Substitutions in a minibinder against a DUF1617 family protein

A glutamate on a helix of the target, a DUF1617 family protein from Lactobacillaceae, meets the binder in several ways at once: it hydrogen bonds to the backbone at the start of the binder's second helix, touches its third helix and lies close to one of its acidic side chains.

Target sequence: MKFTLENQYLNGVVELMQRMPLAGYQSMARTRFIRVLKNPVQELADANKDLLNEFGQKDSDGEPVIEDGNYKLKPDKIQAYRDSYEKLMNESAEIDKGTYTRHKEDVQDILKHCDLKLSGNEATIYAALCDALDVNFDEKEGK

Starting minibinder, 65 residues: MKSEAEKLLEEIKEVIKSKKEPEYELGASVYEQMKKAKNEKDLEIAIRATELYFEYILKLIDKLN

Predicted structure:
Amino acid sequence: MKFTLENQYLNGVVELMQRMPLAGYQSMARTRFIRVLKNPVQELADANKDLLNEFGQKDSDGEPVIEDGNYKLKPDKIQAYRDSYEKLMNESAEIDKGTYTRHKEDVQDILKHCDLKLSGNEATIYAALCDALDVNFDEKEGK
Amino acid sequence: MKSEAEKLLEEIKEVIKSKKEPEYELGASVYEQMKKAKNEKDLEIAIRATELYFEYILKLIDKLN
């Protein structure tokens, strides 16, 4: 299975796909697709942690300064952090993982026949995933 | 009086603690707070919410194994 997806959508795609009411083979296809996203999500989480390590305050041991459970940024680095985070979220993860021969087609079918009522934000994530997987809705209308 | 960022952070903590599924999509809310934060405190809260949200998502994926 090979596709690209902007980092900002990775976690939302996991949430959306998990919430789909699917049974049997389609539920297995959905579950295996979510597993494909583990490494991209972990890499994004690690990259975000690297940003916090770069722009965050450090204590005398070199550990992140935490106040009331929250990381403290260096005050003169706040905008640099925001710019870097925006860049990171606008970059795309490149996914290229062997699963099974028709797995992309199975996920395309799940998305084409999605019955969930989607919020505005969920609709954005759904559209981004459909674009990333080349889902063709014109065929559905042509049937 | 809690800000929207503080309310979101507490909800993510509850979802993680109780293992309940959220009633609404958490990822969009987290990203919006990162974009909307206008002061250092709200940004730092949104950053913490973002880290916990990654933890939640990774645990969700691992649970499918």

That glutamate is target Glu15. From there, the binder's second helix runs toward target Tyr81, Arg82 and Tyr85, and its third helix returns past the target's Asp68 to Leu73 loop, then Leu52, Val41 and Ile34. All structures and binding outcomes here come from computation, not experiment. Each variant carries substitutions in the binder and is compared with the running best, initially the starting design.

1. With p.Ile47Leu, predicted affinity stays about the same. On the binder's third helix, either isomer rests against target Leu52, Leu73 and Tyr81, so this hydrophobic patch appears to accept both shapes. Binder Leu43 and Glu44 gain packing against target Leu73, while the backbones of binder Met34 and Lys35 lose their hydrogen bonds to target Arg82. Ile47 stays.

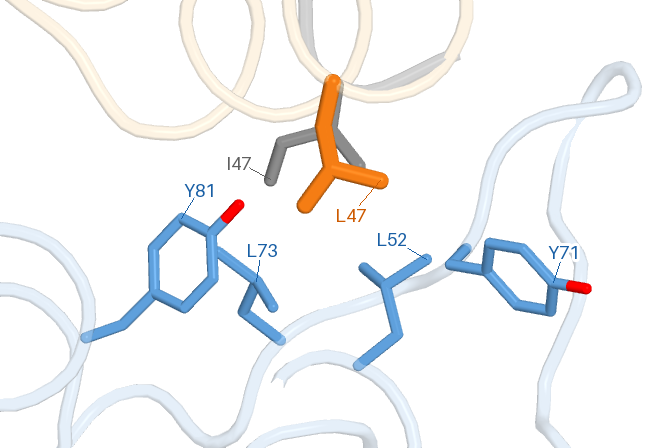
The site of p.Ile47Leu, with the old side chain in gray, the new one in orange and target Leu52, Tyr71, Leu73 and Tyr81 in blue. Here and below, any dashes link polar atoms that lie close in one sampled model; the text follows the consensus of the predictions, so the two can differ.

2. The substitution p.Glu40Asn leaves computed binding essentially level. Binder Glu40, early in the third helix, forms a salt bridge with target Lys72 and leans on target Ile78. The neutral asparagine keeps only the Ile78 contact, which suggests that this salt bridge contributes little. The running best is unchanged.

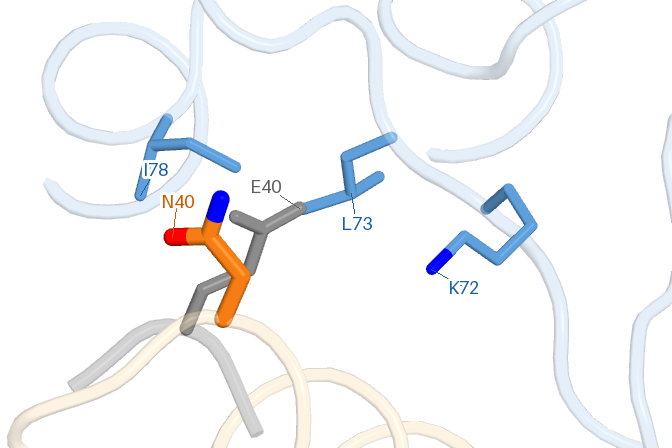
A close view of p.Glu40Asn with target Lys72, Leu73 and Ile78.

3. For p.Glu21Leu + p.Tyr53Lys, the modelled interface is about as good as before. Binder loop position 21 has no consistent partner as glutamate but reaches target Gln18 as leucine. On the third helix, Lys53 trades the tyrosine's packing against target Asn11 and Glu15, and its hydrogen bond to Glu15, for a salt bridge with that glutamate. Binder Ile47 also picks up target Tyr71. The substitutions may each be neutral or may cancel, and neither is kept.

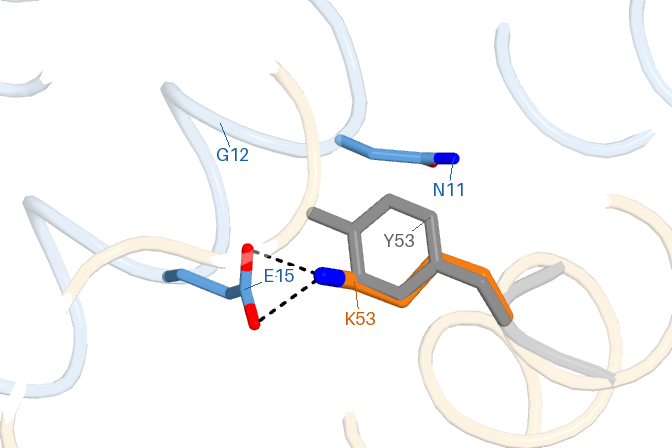
Target Asn11, Gly12 and Glu15 around p.Tyr53Lys.

4. Predicted affinity falls with p.Pro22Lys + p.Glu44Val. Binder Glu44, on the third helix, lies against target Lys72, pairs with its charge and hydrogen bonds to the backbone of target Leu73. Valine gives all this up and touches only target Asn70. In the binder loop, Pro22 grazes target Glu15, whereas Lys22 makes no lasting contact. The lost polar contacts are a plausible cause, but removing a proline could also loosen the loop. Both substitutions are dropped.

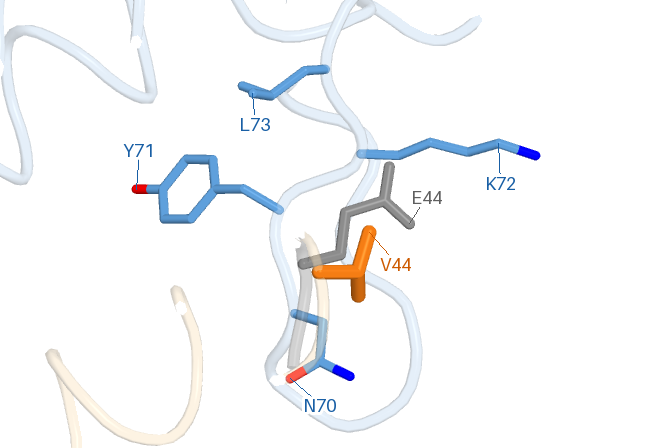
The substitution p.Glu44Val beside target Asn70, Tyr71, Lys72 and Leu73.

5. With p.Glu51Ile, the modelled interface improves. This third-helix position lies against target Leu52 and Tyr71 both before and after, so the likely gain is in chemistry: a hydrocarbon suits those neighbours without the cost of partly burying a carboxylate. The improvement comes despite the loss of the hydrogen bond from the backbone of binder Gly27 to target Glu15. This variant becomes the running best.

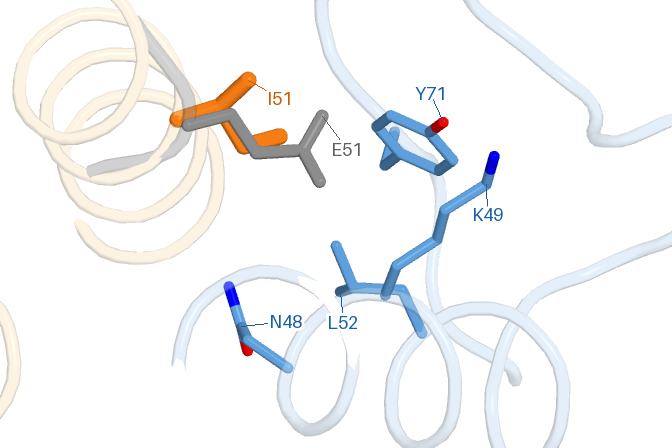
A close view of p.Glu51Ile with target Asn48, Lys49, Leu52 and Tyr71.

6. The pair p.Glu25His + p.Ile51Tyr makes no clear difference to computed binding. In the binder loop, His25 removes a negative charge near target Glu15, hydrogen bonds to the backbones of target Gly12 and Leu16, and reaches target Arg19 and Glu122. Tyr51 keeps target Leu52 and Tyr71 and adds Lys49. The backbones of binder Gly27 and Ala28 gain hydrogen bonds, but binder Tyr31 exchanges its contacts with target Tyr85, Glu86 and Met89 for a hydrogen bond to Gln8. Gains and losses may balance, and the pair is not carried forward.

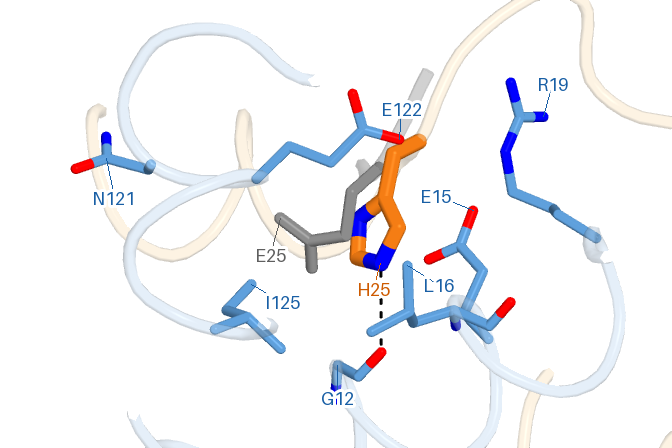
The site of p.Glu25His, including target Gly12, Glu15, Leu16, Arg19 and Glu122.

7. Predicted affinity holds steady with p.Glu23Asp. This binder loop residue only skims target Arg19 and Glu122 as glutamate, and target Glu15 as the shorter aspartate, as expected of a peripheral position. Binder Glu25 gains contacts with target Ser119 and Asn121, and binder Glu44 loses touch with target Asn70, to no evident net effect. Glu23 remains.

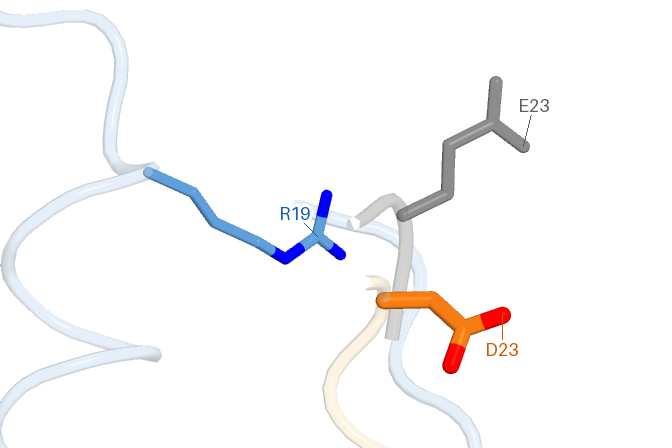
The substitution p.Glu23Asp shown with target Arg19.

8. Computed binding goes up with p.Tyr53Leu. Leucine keeps the contact with target Asn11 but gives up the tyrosine's packing and hydrogen bond with target Glu15. Meanwhile, the backbone of binder Gly27 regains its bond to Glu15, and binder Glu25 settles against target Glu122. One reading is that a smaller, nonpolar residue leaves Glu15 free to engage the binder backbone, whereas tyrosine and lysine each engage it themselves. Leu53 joins Ile51 in the running best.

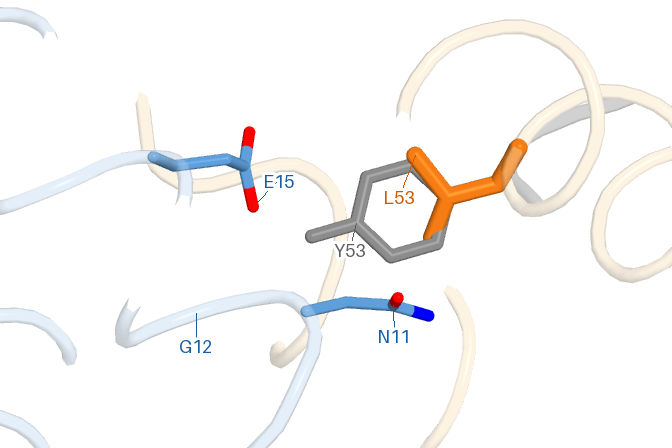
Target Asn11, Gly12 and Glu15 around p.Tyr53Leu.

9. With p.Glu40Leu + p.Ile45Thr, the modelled interface neither improves nor deteriorates appreciably. Binder Leu40 stays against target Ile78 without the salt bridge to target Lys72, just as asparagine does, again suggesting that the charge is dispensable. Further along the third helix, position 45 only brushes target Asn70 with either side chain. Neither substitution is retained.

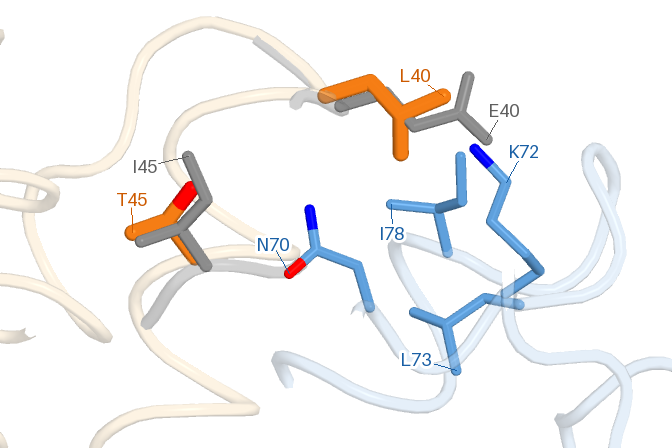
A close view of p.Glu40Leu + p.Ile45Thr with target Asn70, Lys72, Leu73 and Ile78.

10. The modelled interface deteriorates with p.Met34Tyr + p.Leu53Tyr. On the binder's second helix, Tyr34 keeps the methionine's contact with target Tyr85 and its backbone bond to target Arg82, but loses target Tyr81. Binder Tyr31 parts from target Gln8 and Met89, and binder Lys35 from Arg82. Tyr53 again hydrogen bonds to target Glu15. Because this reverses variant 8, it could account for the decline alone, leaving the effect of Tyr34 uncertain. The running best keeps Met34 and Leu53.

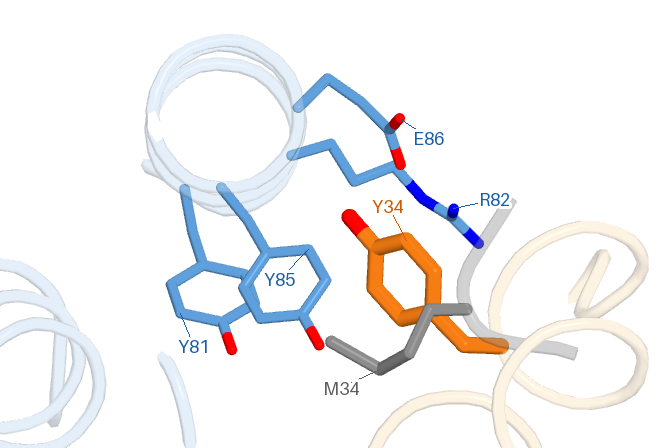
The site of p.Met34Tyr with target Tyr81, Arg82, Tyr85 and Glu86.

11. After p.Leu26Met, predicted affinity is much the same. At the start of the binder's second helix, both residues hydrogen bond to target Glu15 through the backbone. Exchanging one nonpolar side chain for another of similar size seems to leave that arrangement undisturbed. Leu26 stays.

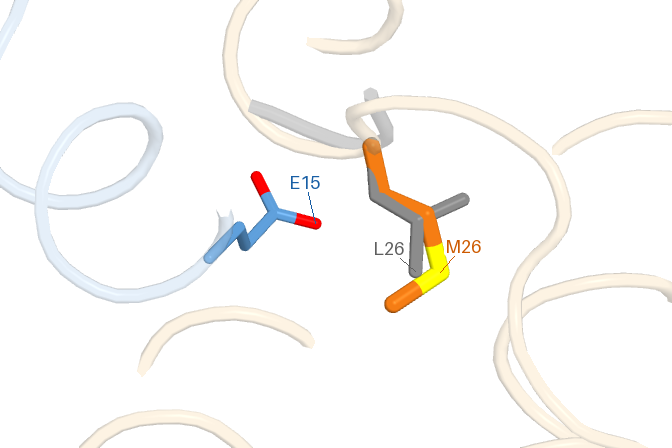
The substitution p.Leu26Met beside target Glu15.

12. Computed binding shows no clear change with p.Arg48His + p.Asp62Trp, both on the third helix. His48 preserves the arginine's hydrogen bond to the backbone of target Asp68, shifts its packing from target Gly69 to Asn70, and bonds to Asn70 through its own backbone. Trp62 replaces a salt bridge to target Lys38 with a glancing contact. Neither original side chain looks essential, although opposing effects could be hidden. The pair is set aside.

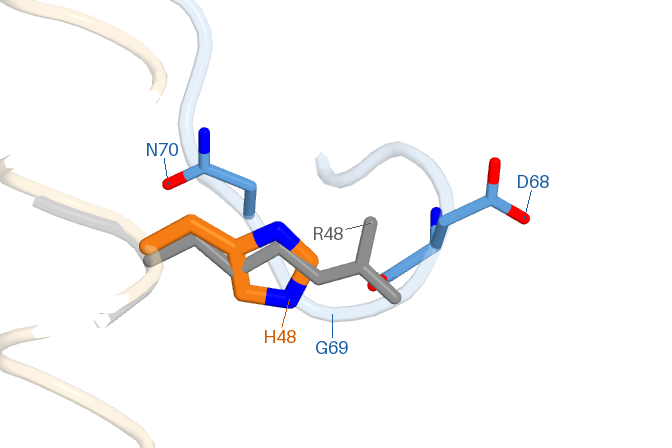
Target Asp68, Gly69 and Asn70 around p.Arg48His.

13. With p.Leu26Lys, computed binding goes down. A positive charge near target Glu15 might seem favorable, yet the lysine forms no salt bridge and hardly reaches it, and the backbone hydrogen bond is lost. Since leucine and methionine both support that bond, a nonpolar side chain probably helps hold the start of the helix in position. The running best retains Leu26.

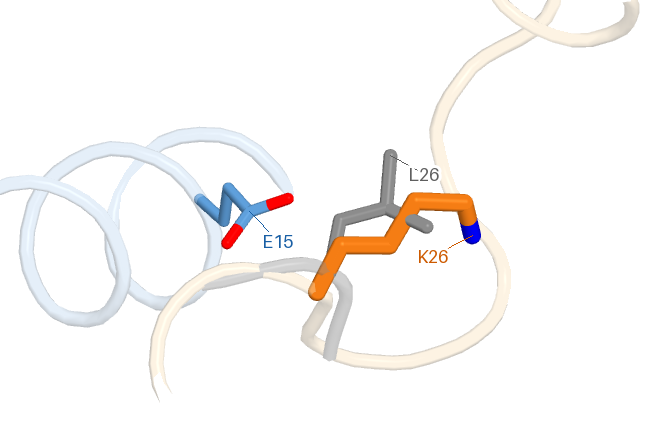
The substitution p.Leu26Lys beside target Glu15.

14. The substitution p.Ile61Val leaves the modelled interface on a par with the running best. Near the end of the third helix, valine touches the same target residues as isoleucine: Val14, Ile34 and Lys38. This patch apparently tolerates a branched hydrophobic residue that is one carbon smaller. Ile61 is kept.

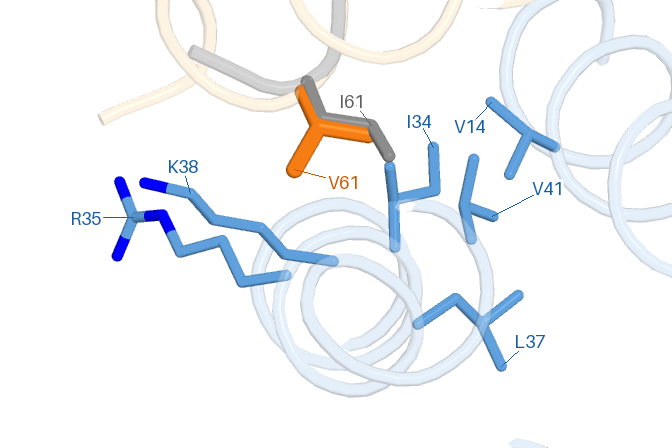
A close view of p.Ile61Val, including target Val14, Ile34, Lys38 and Val41.

15. Predicted affinity is little changed by p.Thr50Val. Binder Thr50, midway along the third helix, sits at the limit of contact with target Asn48 and Tyr85. Replacing its hydroxyl with a methyl gives firmer packing against Tyr85, but apparently too little to matter. Thr50 remains.

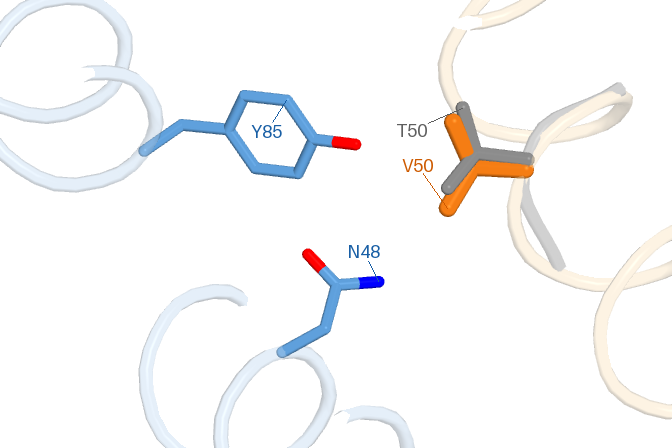
The site of p.Thr50Val with target Asn48 and Tyr85.

16. With p.Gly27Arg, predicted affinity falls. Binder Gly27, in the first turn of the second helix, hydrogen bonds to target Glu15 through its backbone. Arginine lies along Glu15 and forms a salt bridge, but the backbone bond disappears. Glycine probably permits a close approach that a long side chain obstructs, and the charge pair does not make up for it. Gly27 stays.

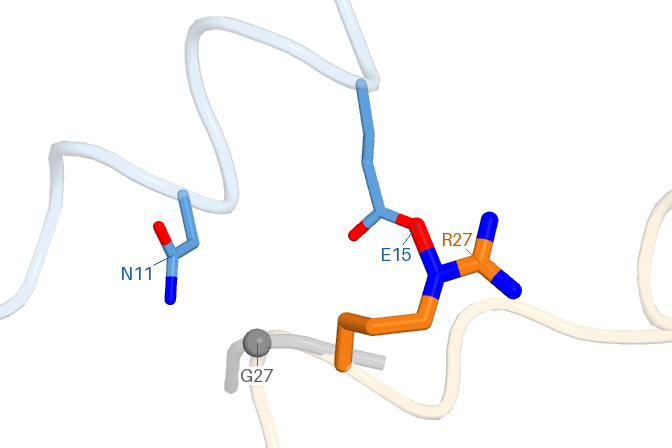
Target Asn11 and Glu15 beside p.Gly27Arg.

17. Predicted affinity rises with p.Glu25Asn + p.Lys41Gln. Asn25 removes the negative charge beside target Glu15, keeps contact with target Glu122 and hydrogen bonds to the backbone of target Gly12. Nearby, binder Leu26 gains packing with target Glu15, binder Ala28 meets target Ile125, and binder Ser29 hydrogen bonds to target Asn121. Position 41, on the third helix, has no stable target contact in either form. The contacts point toward Asn25, but no variant isolates it, and His25 removes the same charge in variant 6 without a net gain. Both substitutions enter the running best.

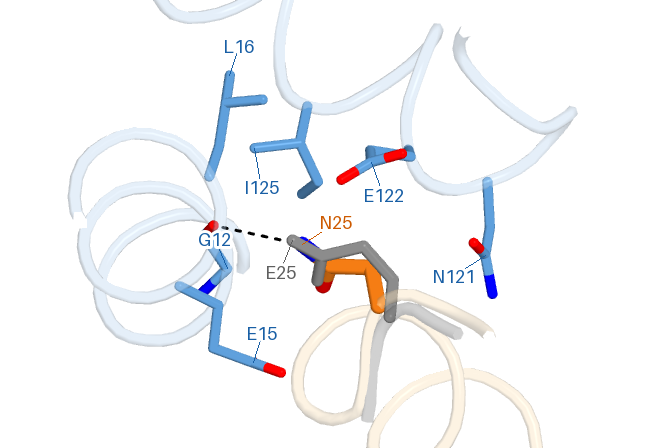
A close view of p.Glu25Asn, including target Gly12, Glu15, Asn121, Glu122 and Ile125.

18. For p.Thr50Tyr, computed binding stays roughly where it is. The larger ring rests against target Asn48 and Tyr85, which threonine scarcely reaches. Among other shifts, binder Glu32 replaces Ser29 as a hydrogen bond partner of target Asn121. As with valine, added packing at this position brings no clear predicted benefit, and Thr50 is retained.

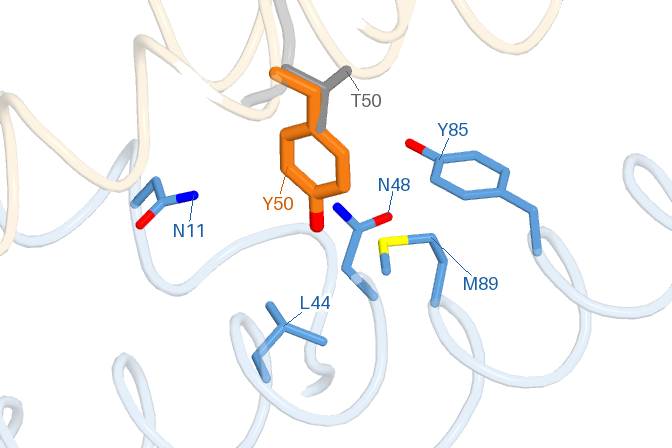
The site of p.Thr50Tyr, including target Leu44, Asn48, Tyr85 and Met89.

The best design overall is variant 17, which carries p.Glu25Asn + p.Lys41Gln + p.Glu51Ile + p.Tyr53Leu relative to the start. Its computed binding is far better than that of the starting design, and its interface is predicted with confidence.

Final sequence: MKSEAEKLLEEIKEVIKSKKEPEYNLGASVYEQMKKAKNEQDLEIAIRATILLFEYILKLIDKLN

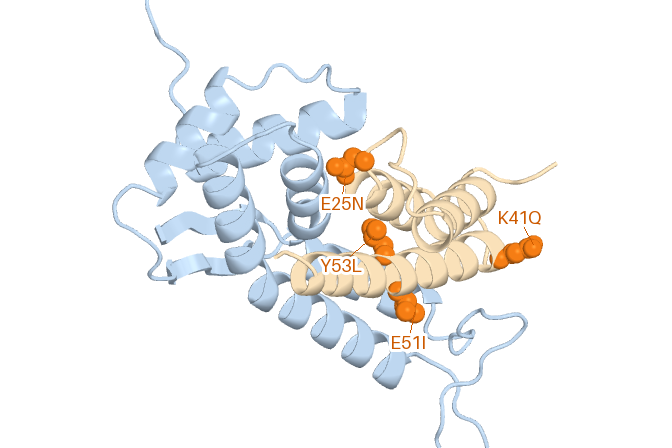
The whole final complex, with the target in pale blue, the binder in pale orange and the side chains that differ from the start as orange spheres.

The predictions favor a binder that meets target Glu15 with backbone hydrogen bonds, using a nonpolar residue such as leucine or methionine at binder position 26 and glycine at 27. Lysine at 26 and arginine at 27 are best avoided despite their complementary charge. Nearby, leucine is preferred to tyrosine at binder position 53, and neutral Asn25 is favored, with the caveat that it is only seen together with Gln41.

Along the third helix, the predictions favor hydrophobic side chains: isoleucine over glutamate at binder position 51 against target Leu52 and Tyr71, isoleucine or leucine at 47, and isoleucine or valine at 61. Binder Glu44, which engages target Lys72 and Leu73, is prudent to keep, as are binder Pro22 and Met34, though the evidence for each comes from paired substitutions. Binder Tyr31, Phe54, Ile57 and Leu58 supply further packing in the model but are never varied. The salt bridge from binder position 40 and extra bulk at 50 appear optional, so the priority is close backbone contact at target Glu15 and nonpolar cover over target Leu52 and Tyr71.